Target: ubiquitin conjugation factor E4 A, possibly a single domain of the protein.

Target sequence: MTNIKHNRSTYFFVINTVKIKTHIIAVQQKENDAVYDDAPDEYLDPITSTLMVDPVMLPSSRQIIDRSTIARHLLSDQTDPFNRNPLRMQDVIPQSELKQEIEQWKMSRHRQQS

Starting nanobody, numbered sequentially along the chain: QVQLQESGGGLVQPGGSLRLSCAASGDISSFLVLGWYRQSPGKQRELVATIPNSGSTLHVYSVKGRFTISRENAKNAWYLQMNSLKPEDTGVYYCHAYRNSYHRSWGQGTQVTVSS

Predicted structure:
Amino acid sequence: MTNIKHNRSTYFFVINTVKIKTHIIAVQQKENDAVYDDAPDEYLDPITSTLMVDPVMLPSSRQIIDRSTIARHLLSDQTDPFNRNPLRMQDVIPQSELKQEIEQWKMSRHRQQS
Amino acid sequence: QVQLQESGGGLVQPGGSLRLSCAASGDISSFLVLGWYRQSPGKQRELVATIPNSGSTLHVYSVKGRFTISRENAKNAWYLQMNSLKPEDTGVYYCHAYRNSYHRSWGQGTQVTVSS
């Protein structure tokens, strides 16, 4: 019965880690929503209309969406939300240049407001 | 430049129903996503529901089972049927059309008030 004790400890650790990560993501999302009502439209997620943190392109529809938004959608429906074509999370294309643009815009806005 | 106008808002008692309509000044079949958003007093505008041009609708958890988004391309309009309304649903409701990052349209908003 030794495996049961080890499995319960590992299970407990994994569950607590997921809870901590979920809390951190929720706090970051709230701060983004509260600060950036003047963001350019091209930096906004097409579904939530909030500032993207980690923009990705969907290969079939070629729409840019936040990673968190498409990840949530794929939990329920393994399709591109814009055209119903099949979609897997591993097929999204990170938009590193856009991510850097958004971060630079955030930084320049803070400096000009001070 | 597509212009959007909401209608169907008003004052309703808890448990009541309203149907919001969004009328567009032009063809809506080319937009990838049509949506409804709301803004409660003192809060940021939040998503309520979306309907893509060819995909599955999305409703946020707080309205799932109570609200239904639908569209009529022939009339250049889409709708939000709101049933079992709660005081927490009070706010200004906006329709929204998304074609791409540079082409989004918002309506002017319609007030929904749910109070006894």

All structures and binding effects here come from computation, and none from measurement.

## Mutant 1: G55Q

G55Q, in the nanobody's CDR2, is predicted to leave binding essentially unchanged. The glycine only grazes target R84, whereas glutamine rests against it. The pose shifts, and binder S54 gains a hydrogen bond to the backbone of target P81. These additions bring no net advantage, so the starting design remains the parent sequence.

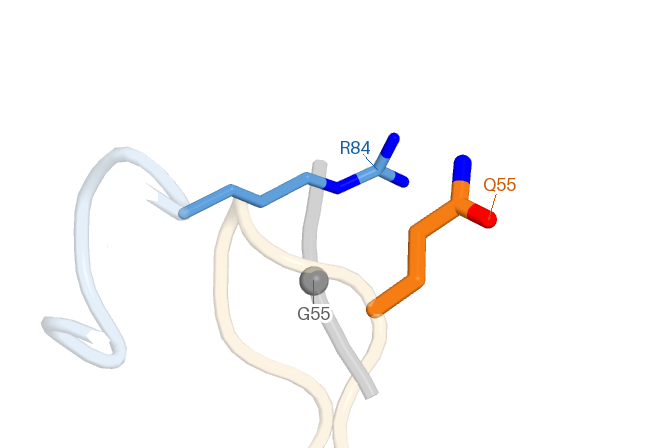
G55Q near target R84, with the old binder laid onto the new pose, the old side chain gray, the new one orange and target residues blue. Dashes in these pictures mark polar contacts in a single prediction; only those that persist from model to model count as bonds in the text.

## Mutant 2: R99T

The CDR3 replacement R99T has no appreciable effect on predicted binding. Arginine lies at the fringe of target Q63, and threonine makes no lasting target contact. As the pose moves, binder Y37 gains a hydrogen bond to the target T48 backbone, and binder T50 and P52 settle against target I47 and P81, respectively. Binder Y98 loses its hydrogen bond to Q63. Gains and losses may cancel, and R99 stays.

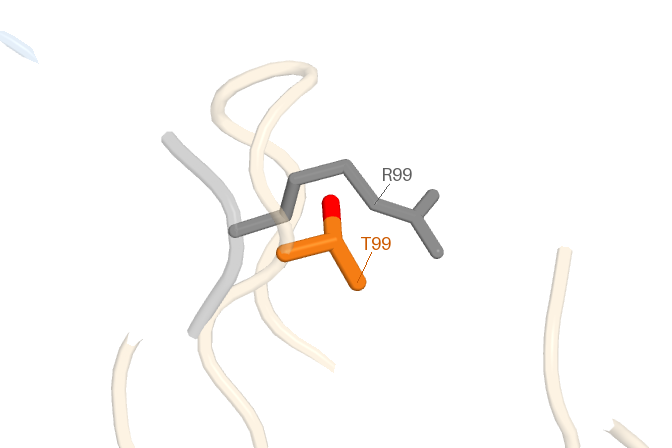
The R99T site, with the old binder superimposed on the new pose and no target residue near enough to draw.

## Mutant 3: S54N

With S54N in CDR2, the complex is predicted to be about as stable as before. Serine brushes the target loop at F82, N83 and R84. Asparagine lies against R84 and hydrogen-bonds to it through its own backbone, a bond that needs no particular side chain. The parent sequence is unchanged.

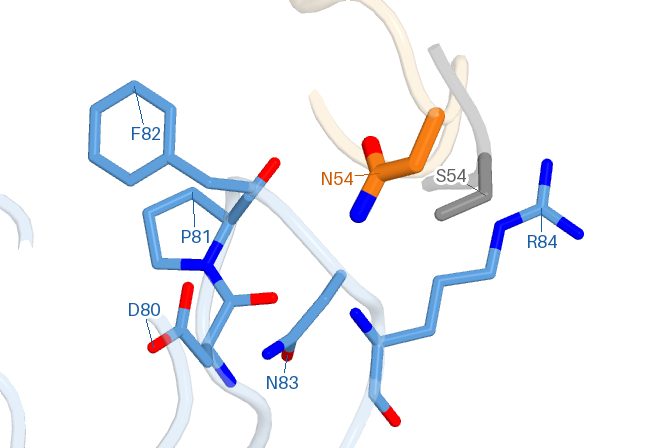
S54N beside target D80, P81, F82, N83 and R84.

## Mutant 4: V33F

V33F, in CDR1, is predicted to destabilize the complex. Valine sits against the hydrophobic target residues I47 and F82. The phenylalanine mutant yields no reliable pose, so its contacts cannot be read. The ring matches the patch in polarity but is plausibly too bulky for the space, and the replacement is discarded.

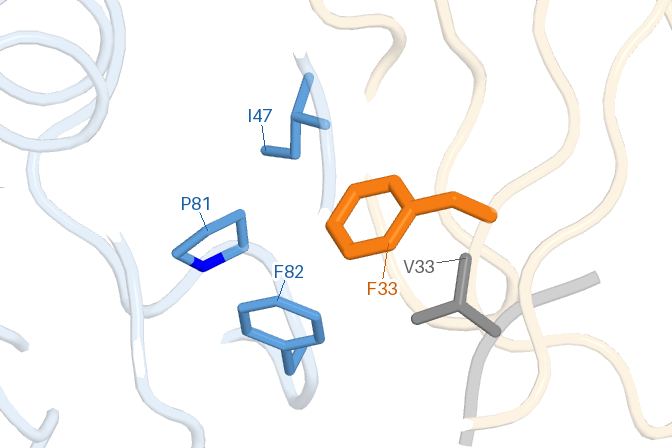
V33F with target I47, P81 and F82.

## Mutant 5: R104K

R104K, in CDR3, is predicted to diminish binding. Arginine lies along target D41 and L44 and hydrogen-bonds to the backbone of both. With lysine, the binder cannot be placed with confidence. Since the positive charge is preserved, the likely loss is arginine's reach and its flat guanidinium group, which can donate hydrogen bonds to neighboring carbonyls at once. R104 is retained.

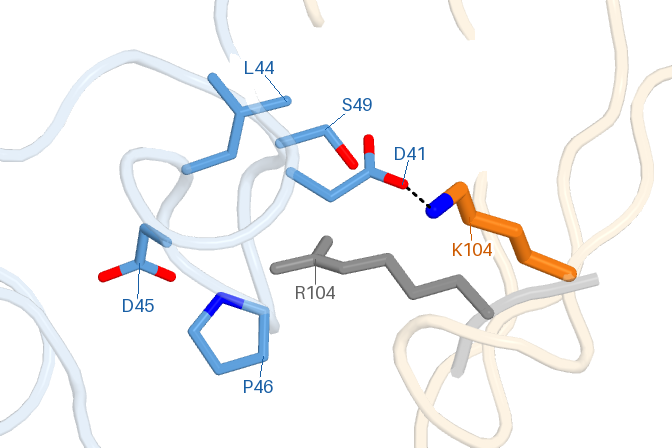
R104K with target D41, L44, D45, P46 and S49.

## Mutant 6: S101R

The CDR3 replacement S101R is predicted to boost binding. Serine touches only target E42. Arginine keeps that contact, hydrogen-bonds to the E42 backbone and extends to target I64 and L98. The pose shifts, and binder Y98 loses its hydrogen bond to target Q63. A long side chain that offers both nonpolar surface and a hydrogen-bonding tip appears to outweigh that loss. This mutant becomes the parent sequence.

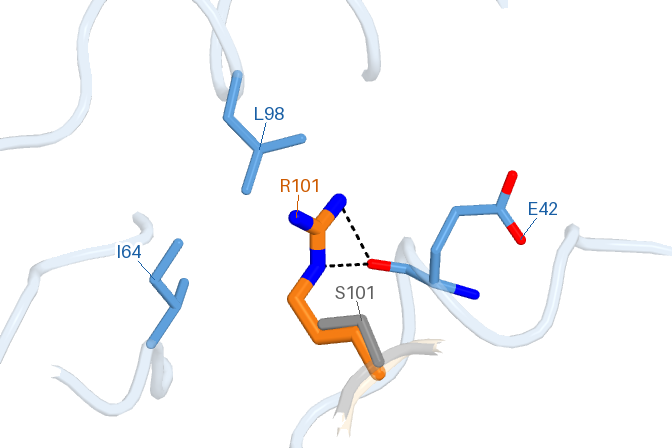
S101R with target E42, I64 and L98.

## Mutant 7: L58M

Predicted binding holds steady with L58M in CDR2. Leucine only skims target I47 and T48, and the more flexible methionine finds no persistent contact. The position seems too peripheral for this exchange of nonpolar side chains to matter, and the parent sequence keeps L58.

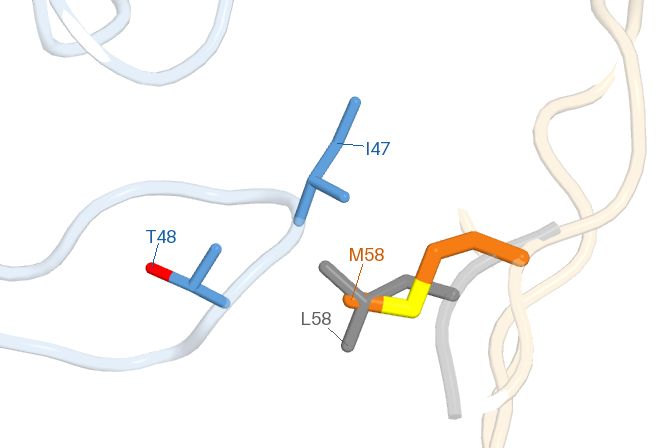
L58M near target I47 and T48.

## Mutant 8: R104N

R104N is predicted to destabilize the complex severely. In the current parent sequence, this CDR3 arginine lies against target D41 and hydrogen-bonds to its backbone. The asparagine mutant has no dependable pose. Asparagine can donate hydrogen bonds, but it is uncharged and probably much too short to reach the same backbone. The replacement is dropped.

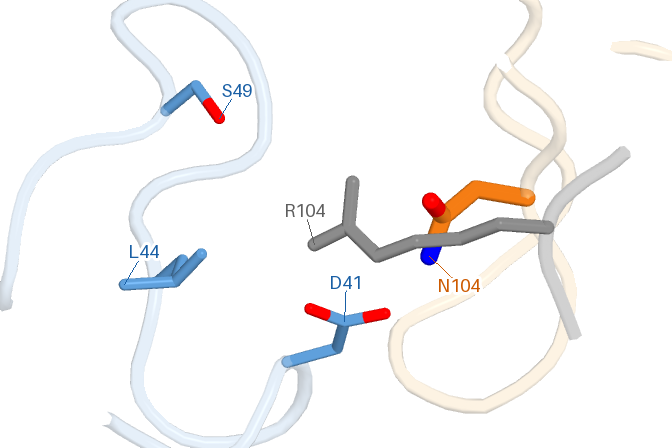
R104N with target D41, L44 and S49.

## Mutant 9: Y98F

Y98F, which removes a hydroxyl from CDR3, is predicted to diminish binding. Both rings rest on target P46, although the pose shifts. The tyrosine's hydrogen bond to target Q63 is already absent from the parent sequence, so its loss cannot be the cause. The contacts leave the result unexplained, and Y98 stays.

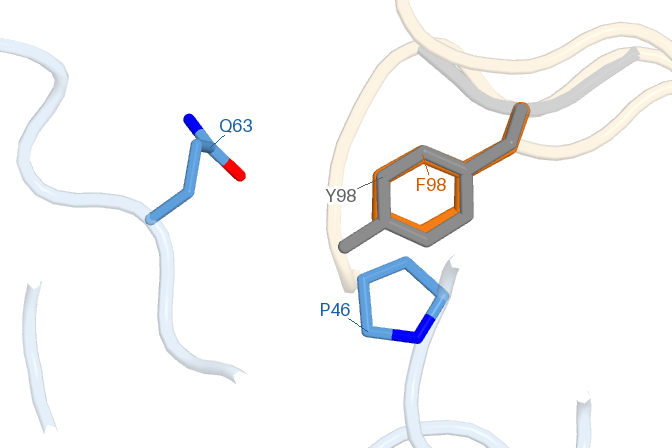
Y98F with target P46 and Q63, the old binder overlaid on the new pose.

## Mutant 10: V33I

V33I, in CDR1, is predicted to stabilize the complex. Valine now lies against target P46 and F82, and isoleucine keeps the same partners in a shifted pose. With no new partner to credit, one inference is that the extra carbon fills the hydrophobic space more snugly, without the bulk of phenylalanine. I33 joins R101 in the parent sequence.

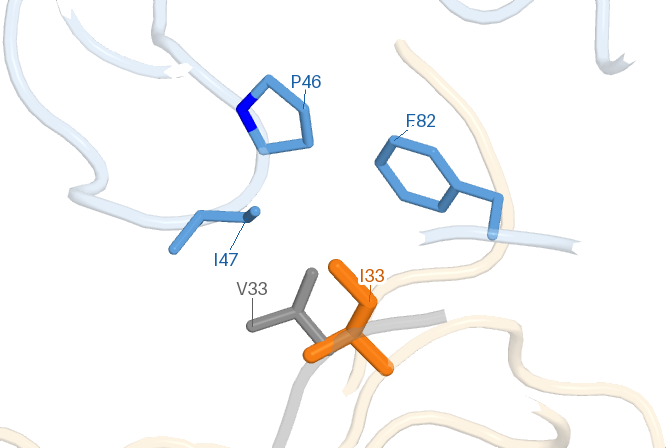
V33I with target P46, I47 and F82.

## Mutant 11: G55D

G55D makes little difference to predicted binding. The CDR2 glycine is in marginal contact with target P81 and R84, while aspartate hydrogen-bonds to R84 through its own backbone and forms no salt bridge. In the shifted pose, binder L58 meets target P81 and binder Y98 regains its hydrogen bond to target Q63. However, binder I33 leaves target P46, and binder S54 loses a hydrogen bond to the target F82 backbone. The exchange looks even, and G55 remains.

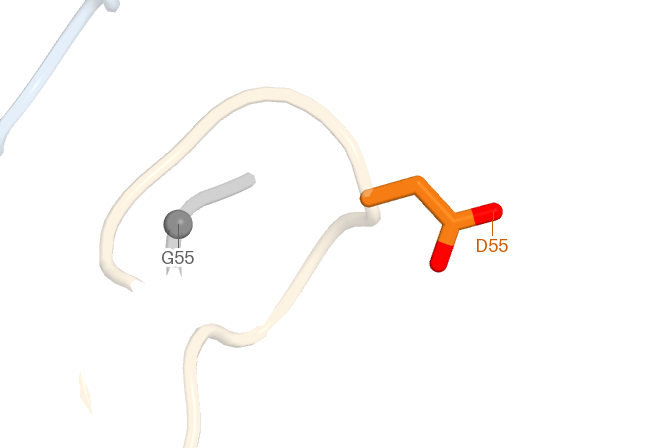
The G55D site, with the old binder laid onto the new pose and no target residue within drawing range.

## Mutant 12: P52F

In CDR2, P52F is predicted to boost binding. Proline scarcely reaches target P81, whereas phenylalanine lies against target I47, P81 and F82. Nearby, binder S54 moves its hydrogen bond from the backbone of F82 to that of P81 and settles against target F82 and N83. The ring probably covers hydrophobic surface that proline leaves open. F52 is carried forward alongside I33 and R101.

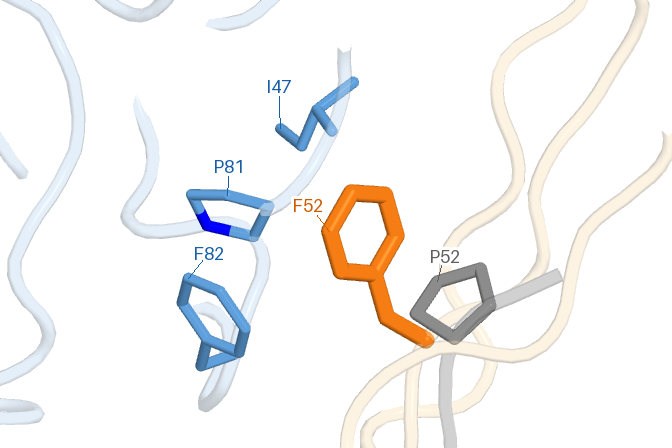
P52F with target I47, P81 and F82.

## Mutant 13: R104L

R104L is predicted to diminish binding. Leucine preserves this CDR3 position's contact with target D41, but its side chain cannot make arginine's hydrogen bonds to the D41 and L44 backbone. Framework residue Y37 of the binder also loses a hydrogen bond to target S49. Taken with lysine and asparagine, this suggests that charge, polarity or nonpolar contact alone cannot stand in for arginine. R104 is kept.

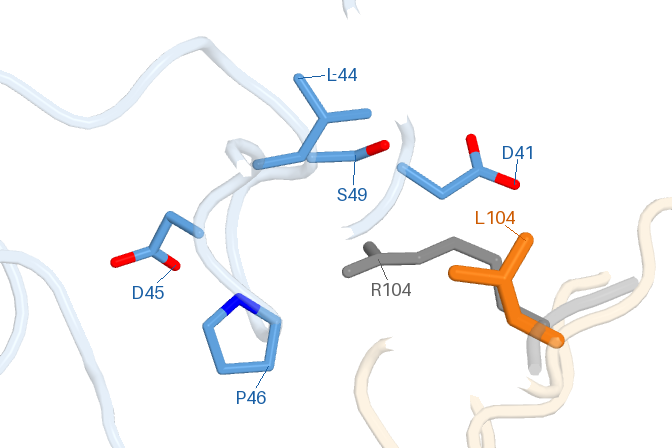
R104L with target D41, L44, D45, P46 and S49.

## Mutant 14: F52R

F52R is predicted to diminish binding sharply. The CDR2 phenylalanine covers target I47, P81 and F82, and the arginine mutant gives no trustworthy pose. Burying a charge against these nonpolar side chains would be costly, which may account for the size of the drop. The parent sequence keeps F52.

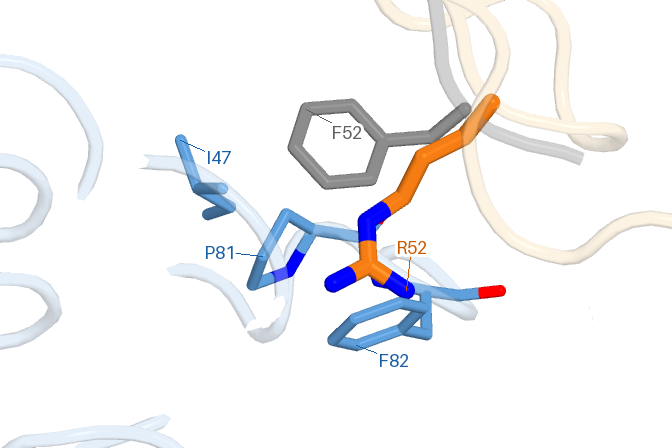
F52R with target I47, P81 and F82, the mutant laid onto the pose of the parent sequence.

## Mutant 15: F52Y

Adding a hydroxyl with F52Y is predicted to destabilize the complex. Like phenylalanine, tyrosine contacts target I47, P81 and F82. Binder I33 gains contact with I47, while binder S54 loses contact with target N83. The hydroxyl finds no hydrogen-bond partner on the target and may be crowded or poorly solvated. As with arginine, polarity seems unwelcome here, and the replacement is set aside.

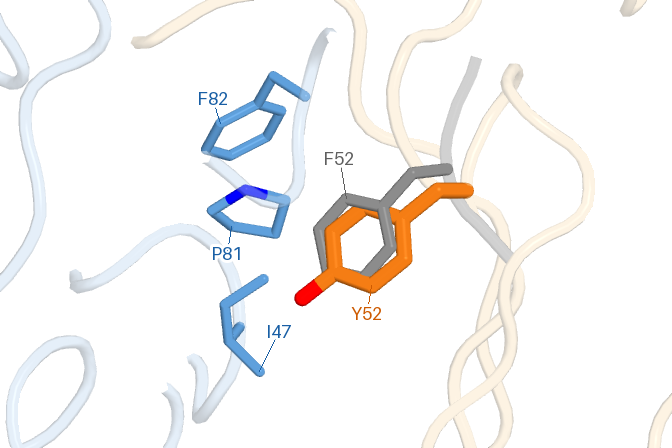
F52Y with target I47, P81 and F82.

## Mutant 16: Y98H

The CDR3 replacement Y98H is predicted to diminish binding. Histidine still rests on target P46, but other parts of the interface loosen. Binder L32 leaves target Q63, binder S54 leaves target N83, and binder S56 loses its hydrogen bond to target R84. Since phenylalanine also fares worse, the full tyrosine side chain may help position the binder, beyond simply touching P46. Y98 is retained.

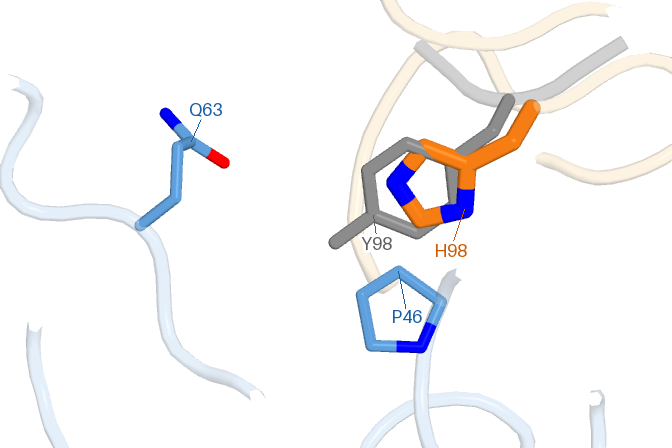
Y98H with target P46 and Q63.

## Mutant 17: Y102L

Y102L, in CDR3, is predicted to be roughly neutral for binding. Tyrosine and leucine both lie against target E42, so this contact apparently does not need an aromatic ring. Binder Q44 gains a contact with target D33, without overall benefit. The parent sequence stays as it is.

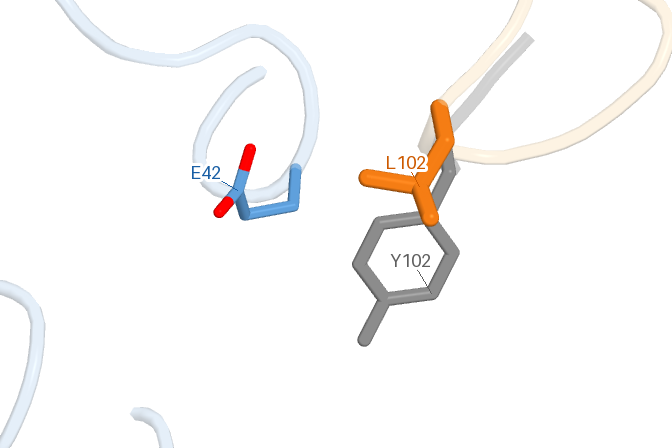
Y102L beside target E42.

## The resulting design

The best design carries V33I+P52F+S101R. It is predicted to bind far better than the starting nanobody, and its interface is modelled with confidence.

Final sequence: QVQLQESGGGLVQPGGSLRLSCAASGDISSFLILGWYRQSPGKQRELVATIFNSGSTLHVYSVKGRFTISRENAKNAWYLQMNSLKPEDTGVYYCHAYRNRYHRSWGQGTQVTVSS

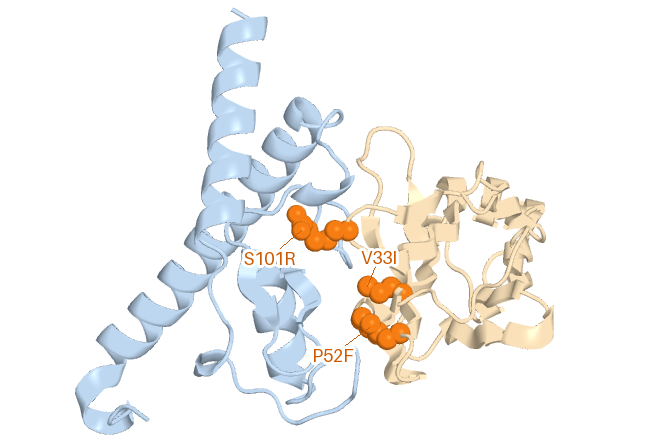
The whole final complex, with the target pale blue, the binder pale orange and the side chains that differ from the start as orange spheres.

## What this target wants from a binder

The predictions favor closely fitted nonpolar side chains over the target's loop residues P46, I47, P81 and F82. Binder position 33 does best with isoleucine, against P46 and F82, and position 52 with phenylalanine, against I47, P81 and F82. Position 98, also on P46, prefers tyrosine to phenylalanine or histidine, for reasons the contacts only partly reveal.

Around target D41, E42 and L44, the predictions favor long hydrogen-bond donors. Binder R104 bonds to the backbone of D41 and L44, while binder R101 bonds to the backbone of E42 and reaches target I64 and L98. Although D41 and E42 are acidic, the modelled hydrogen bonds go to the main chain, so geometry probably matters as well as charge.

Other binder residues complete the interface. L32 lies against target Q63 and F82. In the framework, Y37 hydrogen-bonds to target S49 and the I47 backbone, and W106 rests on S49. S54 and S56 hydrogen-bond to the target loop spanning P81 to R84. Of these residues, only S54 is tested, and asparagine serves about equally well there. Positions 55, 58, 99 and 102 likewise accept the replacements tried without predicted benefit, even when new contacts appear.

The choices to avoid, according to the predictions, are a bulky ring at binder position 33, a charge or hydroxyl at 52, phenylalanine or histidine at 98, and lysine, asparagine or leucine in place of R104.